# Reading a minibinder's interface with a FYVE-type domain protein

The surface covered by the binder takes in one face of a helix, the edge of a sheet and several neighbouring loops. It belongs to a FYVE-type domain-containing protein from Blepharisma stoltei, and the sequence used may be just one domain of that protein.

Target sequence: MGHKQSKHPEFHRDRLKKEGYVTIISHNKEKRRWLVLSDRKLCYSLSLGTPPKNSTILNNKFRVISENSSPNSIECYLVNKKGKTQQWTIKCETVQEFRAWSLIIKHAQRPNWDDPRGALNCKVCNGKFSAMTRQHHCRKCGQAVCKKDSKLRETIPEFGYDTRVRVCKMCAGKQINEVSETLT

Starting design, a 90-residue minibinder: MGKEEGGRREFDLTMILRDPKTGEVIQLPLWQWFPARYWAEIEKLVKKLHKAKTKEEVREVLREMIKLIDPDDPPEIFEILKTLLEIASE

A model of the two together, with the target as the first chain:
């Protein structure tokens, strides 16, 4: 039962990740911080290589309030690791970094899809995938589903899907908190 | 079946882009978004991307990745790839 830390680089290769300097704005002060997104955890520290000062999980309590209301800035509402509700303003130095941070934060909030090679059957009907029954993924729950059981399209603003995207029969019409309570 | 997970560890499908001046990085585990039938080709493109020395080489790889996207059910990675291509074009 040994305590195995994730010291191997390969254990981290399956994570969505972005790191870089940003300006965090709080209490009328701008502070340069090293911002790290790894999987669904967003944290910042004083500089590269220093311990995190603050962090949050990109779960259903995290929300982007606005983008670009101030130039190259992302305003977020969240609950930090100590359970405190906070607002972070993340100011990026360039428009390129702003676009990248906006997209990757949005993407990190979306459900992980079932692994395509391990998902042999539709999660709704248990029908087997084949050349005639192609695999798709529900955007609400991430499960592998066939076309027949995922004909409906919905926007999902909480995940940044502003156009209608594929959802399965089990998820259609449901609120995000009814579909998954484990986005942590 | 041992302790090891499925086929994603048999392919190196993680795209890593690093800014050599700043140390800033983006890491994208592409296996989540491409059908398994494309994983051999995606792995080749990831290797080519990691060896790229110019922005044009990066753009070429990103365009090839985008061509593999299923037009009937585009993966969510499509937004990120298009944005990276736009950034690489400037």

All structures and binding effects here come from computation, and none is measured in an experiment. Each variant is built from the best design so far and compared with it. Mutations are always in the binder, and target residues are marked as such.

## 1. R37E

R37, in the binder's first helix, sits near another positive residue, target R134. What does reversing its charge with R37E do?

Result: Computed binding goes down sharply. E37 forms no lasting contact with the target, so the salt bridge one might expect never appears. The contacts do not explain the size of the loss.

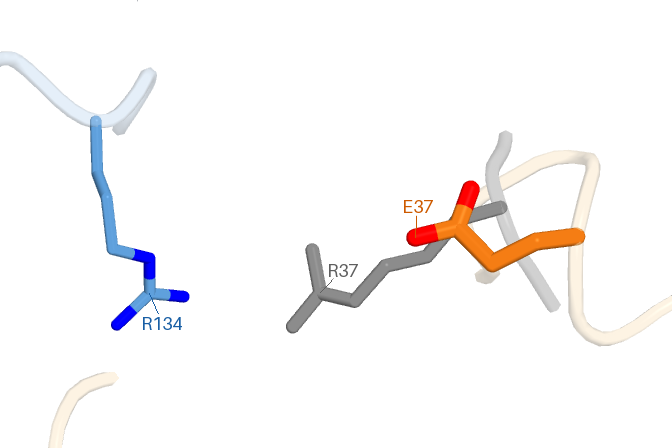
R37E near target R134, with the old side chain gray, the new one orange and target residues blue. These views use one predicted model apiece and draw its polar contacts as dashes; the discussion ignores those that don't recur across predictions.

## 2. W39H

W39, also in the first helix, rests against target P116 and R117. How does W39H fare?

Result: The mutation is predicted to diminish binding greatly, and the binder can no longer be placed reliably. Histidine's smaller, more polar ring probably cannot replace the broad surface that tryptophan offers to proline and arginine.

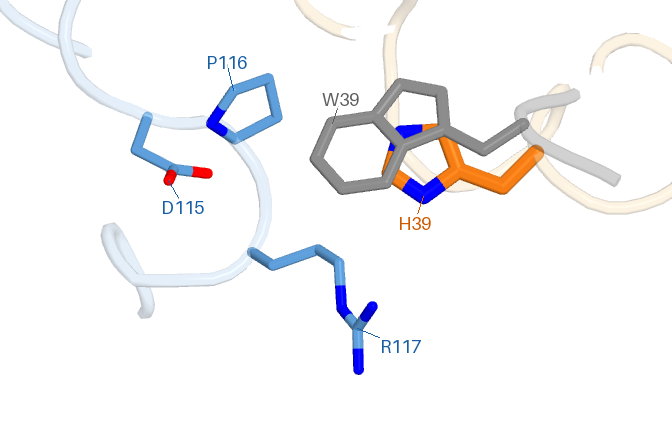
W39H, superimposed on the earlier design, with target D115, P116 and R117.

## 3. E10Y and W33V

In the binder's loops, E10 forms a salt bridge with target R117 and W33 lies against target H107. What follows from E10Y with W33V?

Result: The predicted effect is negative. Y10 only grazes target R117, and V33 has no regular partner. Losing either the charge pair or the aromatic contact could be responsible.

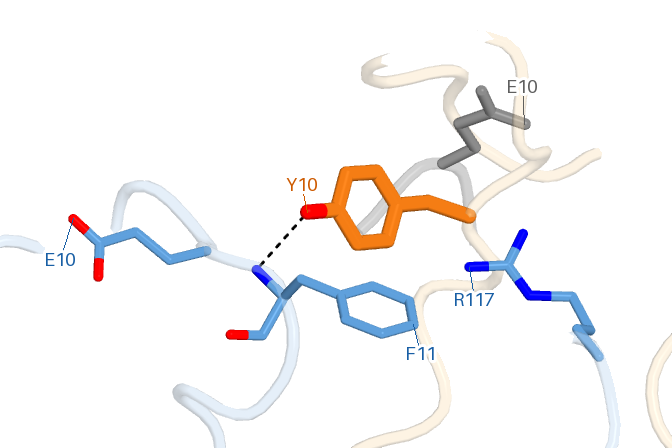
The binder's E10Y with target E10, F11 and R117.

## 4. D12E and D72V

Loop residue D12 makes a salt bridge with target R13, while D72, in another loop, has no consistent target contact. What do D12E and D72V do together?

Result: The pair is predicted to be very harmful, leaving the binder's position uncertain. Glutamate keeps the charge, but its extra length may misplace it. Valine could also disturb the other loop.

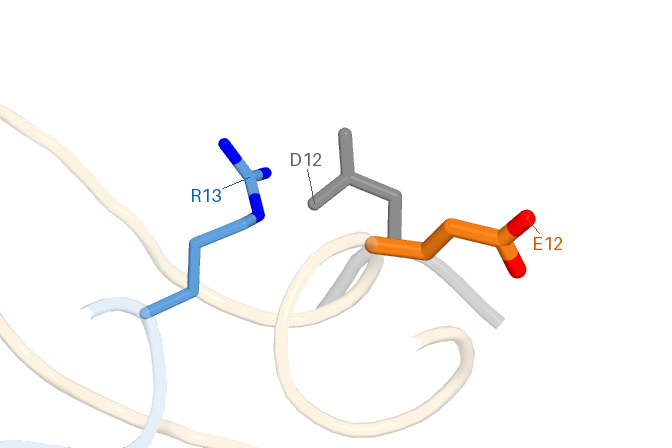
D12E, superimposed on the earlier design, with target R13.

## 5. V25P and I26R

In the binder's second strand, V25 hydrogen-bonds backbone to backbone with target E19, and I26 nestles against target K18 and I104. How does the strand respond to V25P and I26R?

Result: Computed binding falls steeply, and no dependable complex emerges. Proline lacks the backbone NH used in strand pairing, and arginine brings positive charge to a spot beside a lysine and an isoleucine. Either could be the cause.

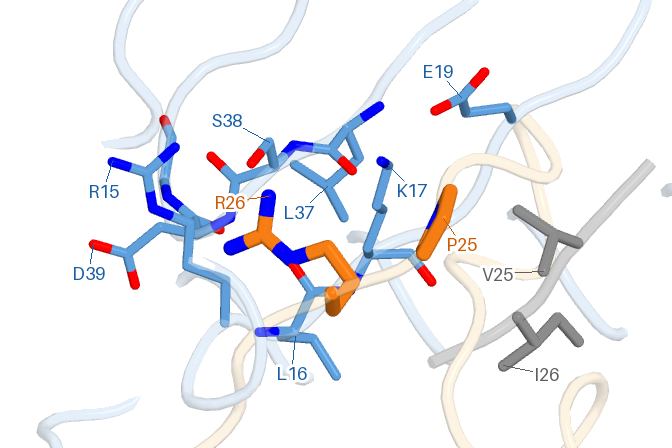
V25P and I26R, superimposed on the earlier design, with target residues including L16, K17 and E19.

## 6. D12E and P75R

D12 pairs with target R13, and P75, at the start of the third helix, lightly brushes target W113 and R139. What happens when D12E comes with P75R?

Result: The predicted effect is strongly negative, with no trustworthy placement. D12E is shared with variant 4, which makes it a suspect, but it is not tested alone. An arginine near target R139 could also be repelled.

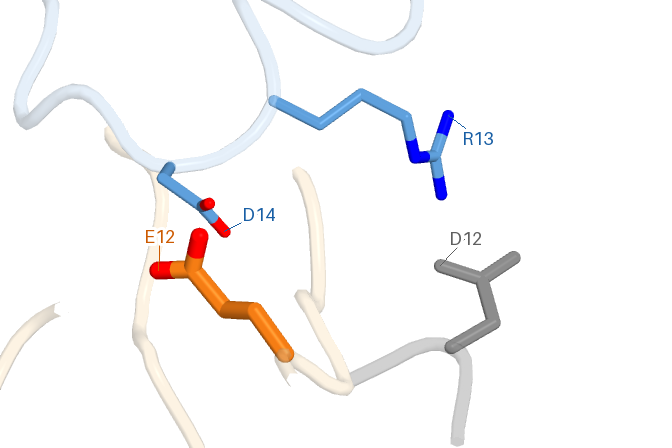
D12E, superimposed on the earlier design, with target R13 and D14.

## 7. Q32T and I77S

Loop residue Q32 makes only glancing contact with target D14, N112 and W113, as does third-helix I77 with target H107. What is the effect of Q32T and I77S?

Result: They are predicted to diminish binding severely, and the docking becomes unreliable. Such faint contacts do not account for this. One possibility is that I77 supports the binder's own fold in a way small, polar serine cannot.

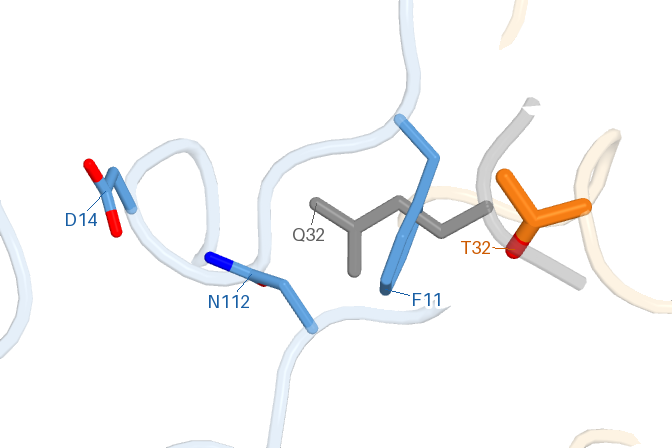
Q32T with target F11, D14 and N112.

## 8. V25K and I26L

V25 pairs through its backbone with target E19, and I26 contacts target K18 and I104. How do V25K and I26L compare?

Result: The pair is predicted to boost binding, and this becomes the best design so far. K25 keeps the backbone pairing and also leans on target E19, although it lies near the like-charged target K17. L26 retains both of isoleucine's partners. Elsewhere, binder E79 gains a salt bridge with target K106, and binder E24 trades contact with target W34 for target E97.

Unlike the mutations in variant 5, these preserve the strand's hydrogen bonding and its hydrophobic contact, which probably matters. Neither can be credited separately.

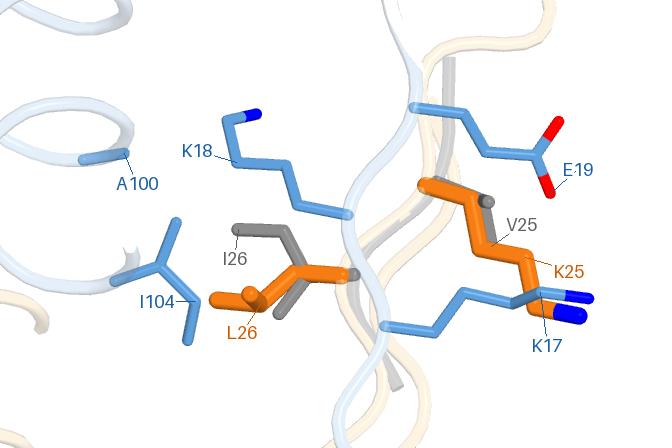
V25K and I26L with target K17, K18, E19, A100 and I104.

## 9. E24L and R37W

Second-strand E24 touches target G20 and E97, close to the negative charges of both E93 and E97 on the target. R37 lies near target R134. What comes of E24L with R37W?

Result: Computed binding drops a long way. W37 lies against target R134, but L24 just skims target K17 and I104. The binder shifts, and its D12 and T14 lose their hold on target R13, which pairs with binder E76 instead. That rearrangement may outweigh any relief from charge repulsion.

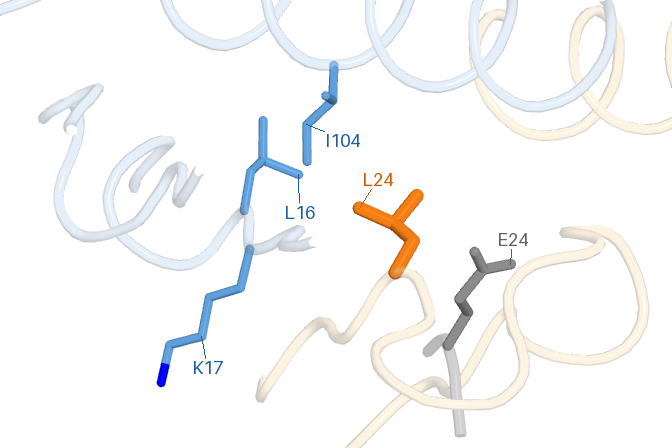
E24L, with the earlier binder superimposed, and target L16, K17 and I104.

## 10. T14E and L28S

First-strand T14 touches target R13 and hydrogen-bonds to its backbone. Second-strand L28 has slight contact with target L16 and I104. How do T14E and L28S turn out?

Result: The combination is predicted to be highly harmful, and the binder finds no convincing position. Glutamate cannot copy threonine's short hydroxyl group, while serine removes hydrophobic bulk. Either change might unsettle the strands.

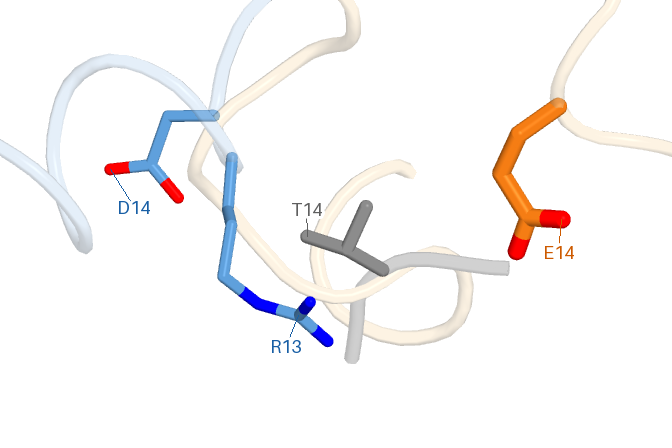
T14E, superimposed on the earlier design, with target R13 and D14.

## 11. Q27P and W33K

Second-strand Q27 hydrogen-bonds to the backbone of target H12 and R15, and both touches and pairs backbones with target K17. W33 here only brushes target L16 and W113. What do Q27P and W33K change?

Result: The predicted effect is large and negative. The binder adopts a different arrangement, in which neither new residue holds a contact. Proline removes both the side-chain amide and the backbone NH, a likely cause, though W33K may contribute.

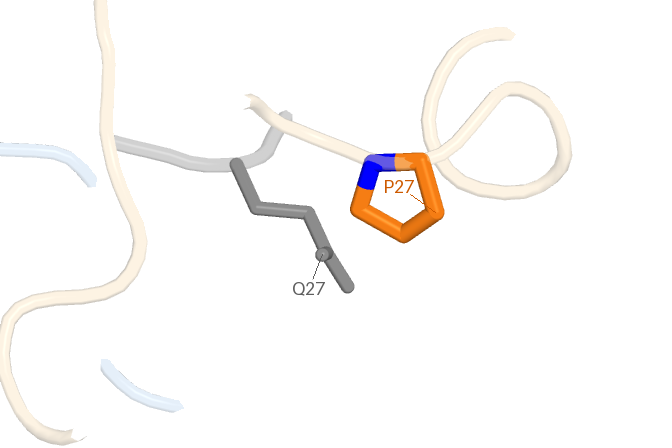
A close-up of Q27P, with the earlier binder superimposed.

## 12. D73E and P74D

Loop residue D73 touches and hydrogen-bonds to target H136 and forms salt bridges with target R139 and R166. The backbone of P74 hydrogen-bonds to target R139. How does the loop take D73E and P74D?

Result: Computed binding goes down. E73 keeps its bonds to target H136 and R166, bridges to target R153 and meets target R139 through a backbone hydrogen bond. D74 hardly reaches that arginine. The binder also shifts, losing the contacts of its D12 and T14 with target R13. A longer acid or a loop without its proline may fit here only at a cost elsewhere.

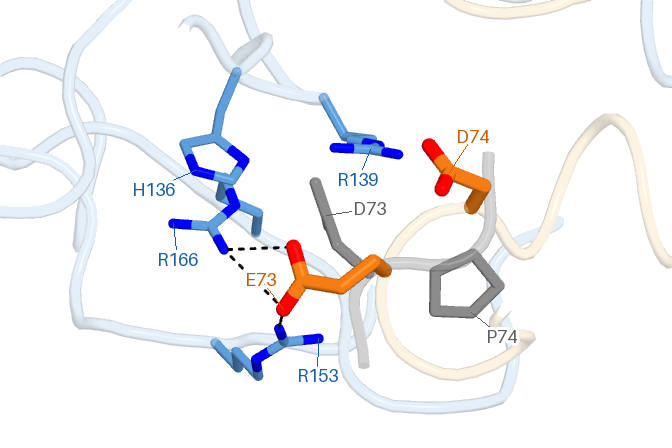
D73E and P74D with target H136, R139, R153 and R166.

## 13. L26Y and E90D

L26 sits against target K18 and I104. The binder's terminal E90 hydrogen-bonds to target Q96 and forms a salt bridge with target R99. What is the outcome of L26Y with E90D?

Result: These mutations are predicted to diminish binding markedly, and the modelled complex becomes doubtful. Tyrosine may be too bulky for a site that accepts leucine and isoleucine, or aspartate too short for its partners.

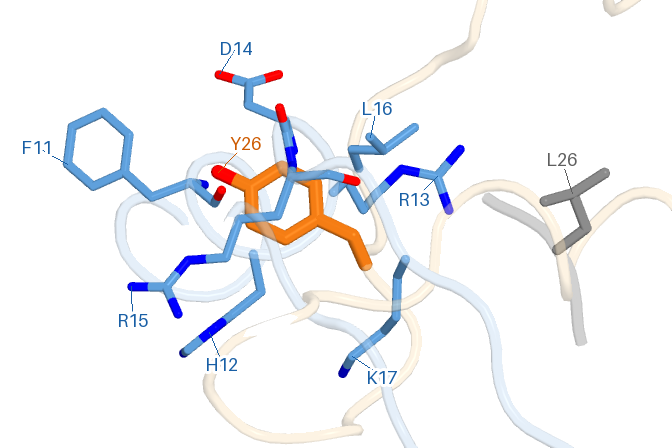
L26Y, superimposed on the earlier design, with target residues F11 through K17.

## 14. Q32K

In the best design so far, loop residue Q32 makes only marginal contact with target W113. What does Q32K do?

Result: It is predicted to be helpful and is carried forward. K32 forms a salt bridge with target D39, although binder E24 and K25 lose contacts with target G20 and E19, respectively. This mutation stands alone, so the gain is its own, most likely because a long, positive side chain reaches an acidic partner.

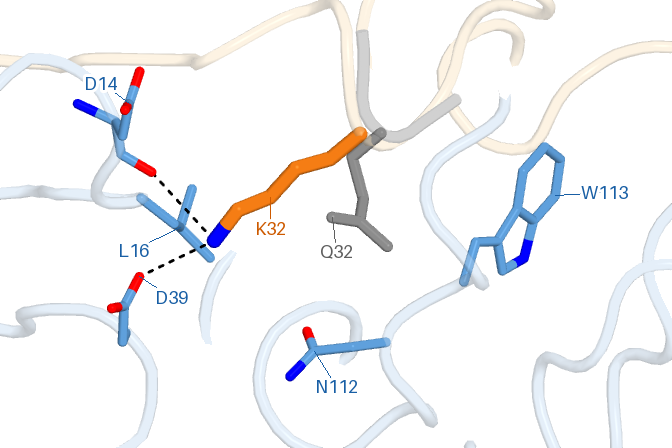
Q32K with target D14, L16, D39, N112 and W113.

## 15. D73Y

D73 now hydrogen-bonds to target H136 and pairs with target R166. How does D73Y fare?

Result: Computed binding plunges, and the binder's placement is no longer credible. Tyrosine removes the negative charge and adds a large ring, which probably suits this arginine-rich patch poorly.

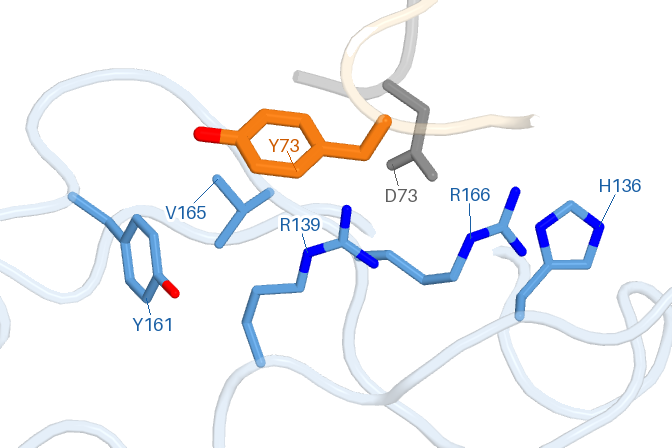
D73Y with target H136, R139, Y161, V165 and R166.

## 16. M15I and F34L

First-strand M15 has no persistent target contact, and loop residue F34 just grazes target P116. What follows from M15I and F34L?

Result: The predicted effect is positive, and both mutations are kept. I15 stays out of the interface, while L34 lightly touches target W113 and P116. Binder P35 and T83 gain contacts with target W113 and R99, respectively, while binder T14 loses its packing against target R13 and binder E76 its salt bridge with target R110.

The benefit may be indirect, since isoleucine favors strands and leucine could let the loop settle closer. The contacts do not single out either mutation.

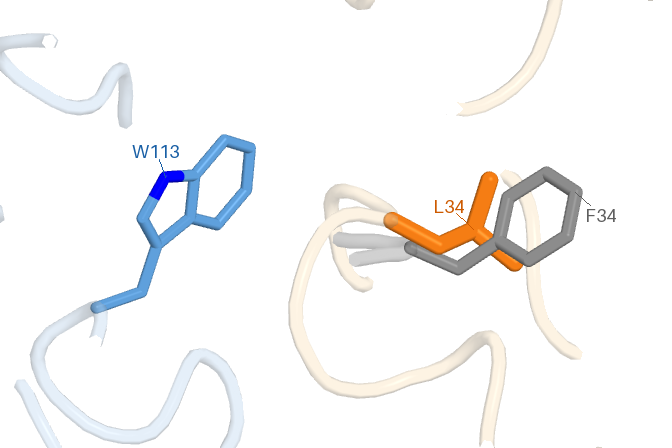
F34L with target W113.

## 17. W39Y and D73Y

W39 rests on target P116 and R117, while D73 bonds with target H136, R139 and R166. What happens with W39Y and D73Y together?

Result: The pair is predicted to be very harmful, giving no reliable docking. D73Y has a similar predicted effect alone in variant 15, so this says little about tyrosine at position 39.

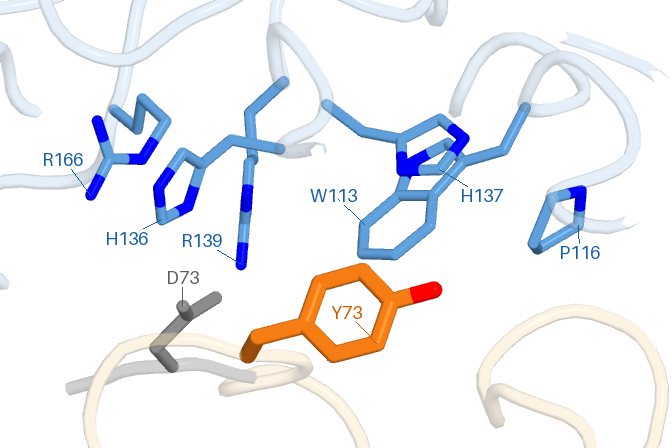
D73Y with target W113, P116, H136, H137, R139 and R166.

## 18. K25V and D73Y

K25 pairs through its backbone with target E19, and D73 engages target H136, R139 and R166. What does restoring valine with K25V do alongside D73Y?

Result: Computed binding goes down substantially. V25 keeps the backbone pairing and touches target E19, but Y73 has no stable partner, and binder E76 loses its hydrogen bond to target Y161. Given variant 15, the missing aspartate is the likelier cause.

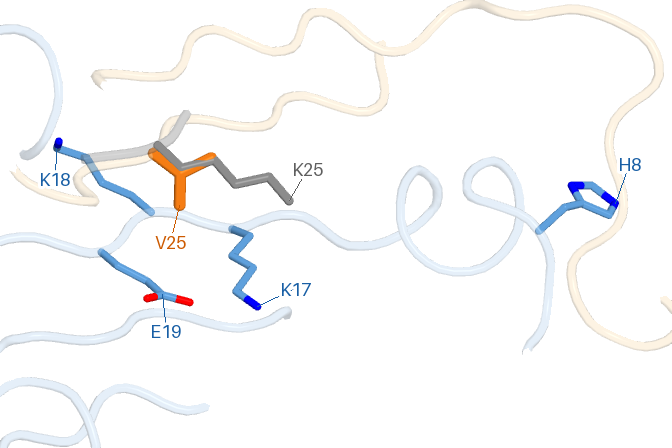
K25V with target H8, K17, K18 and E19.

## What this target wants from a binder

The best design overall is variant 16, which carries M15I, V25K, I26L, Q32K and F34L. It is predicted to bind far better than the starting design, and its interface is modelled with confidence.

Final sequence: MGKEEGGRREFDLTIILRDPKTGEKLQLPLWKWLPARYWAEIEKLVKKLHKAKTKEEVREVLREMIKLIDPDDPPEIFEILKTLLEIASE

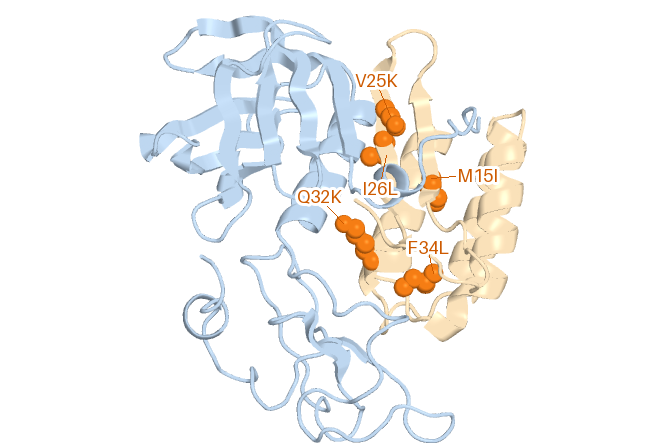
The final complex, with the target pale blue, the binder pale orange and the side chains that differ from the start as orange spheres.

The predictions favor a binder strand that pairs with the target's backbone, through position 25 to target E19 and Q27 to target K17. They favor a medium-sized aliphatic side chain at position 26 against target I104, tryptophan at 39 against target P116 and R117, and lysine at 32 to reach target D39.

Acidic side chains meet much of the target's positive charge. The clearest case is the binder's D73, facing target H136, R139 and R166, while its D12, beside T14, holds target R13. The binder's third helix adds E76, E79 and E86 opposite target arginines and K106, and lays I80, T83 and I87 along the target's helix, though those six positions are untested.

Single mutations argue against tyrosine at 73, histidine at 39 and glutamate at 37. Paired mutations suggest, less firmly, avoiding proline in the pairing strand, arginine or tyrosine at 26, and longer acids at 12 or 73. Both variants that remove the apparent charge clash at R37 have much weaker predicted binding, so nearby like charges alone are poor grounds for a change.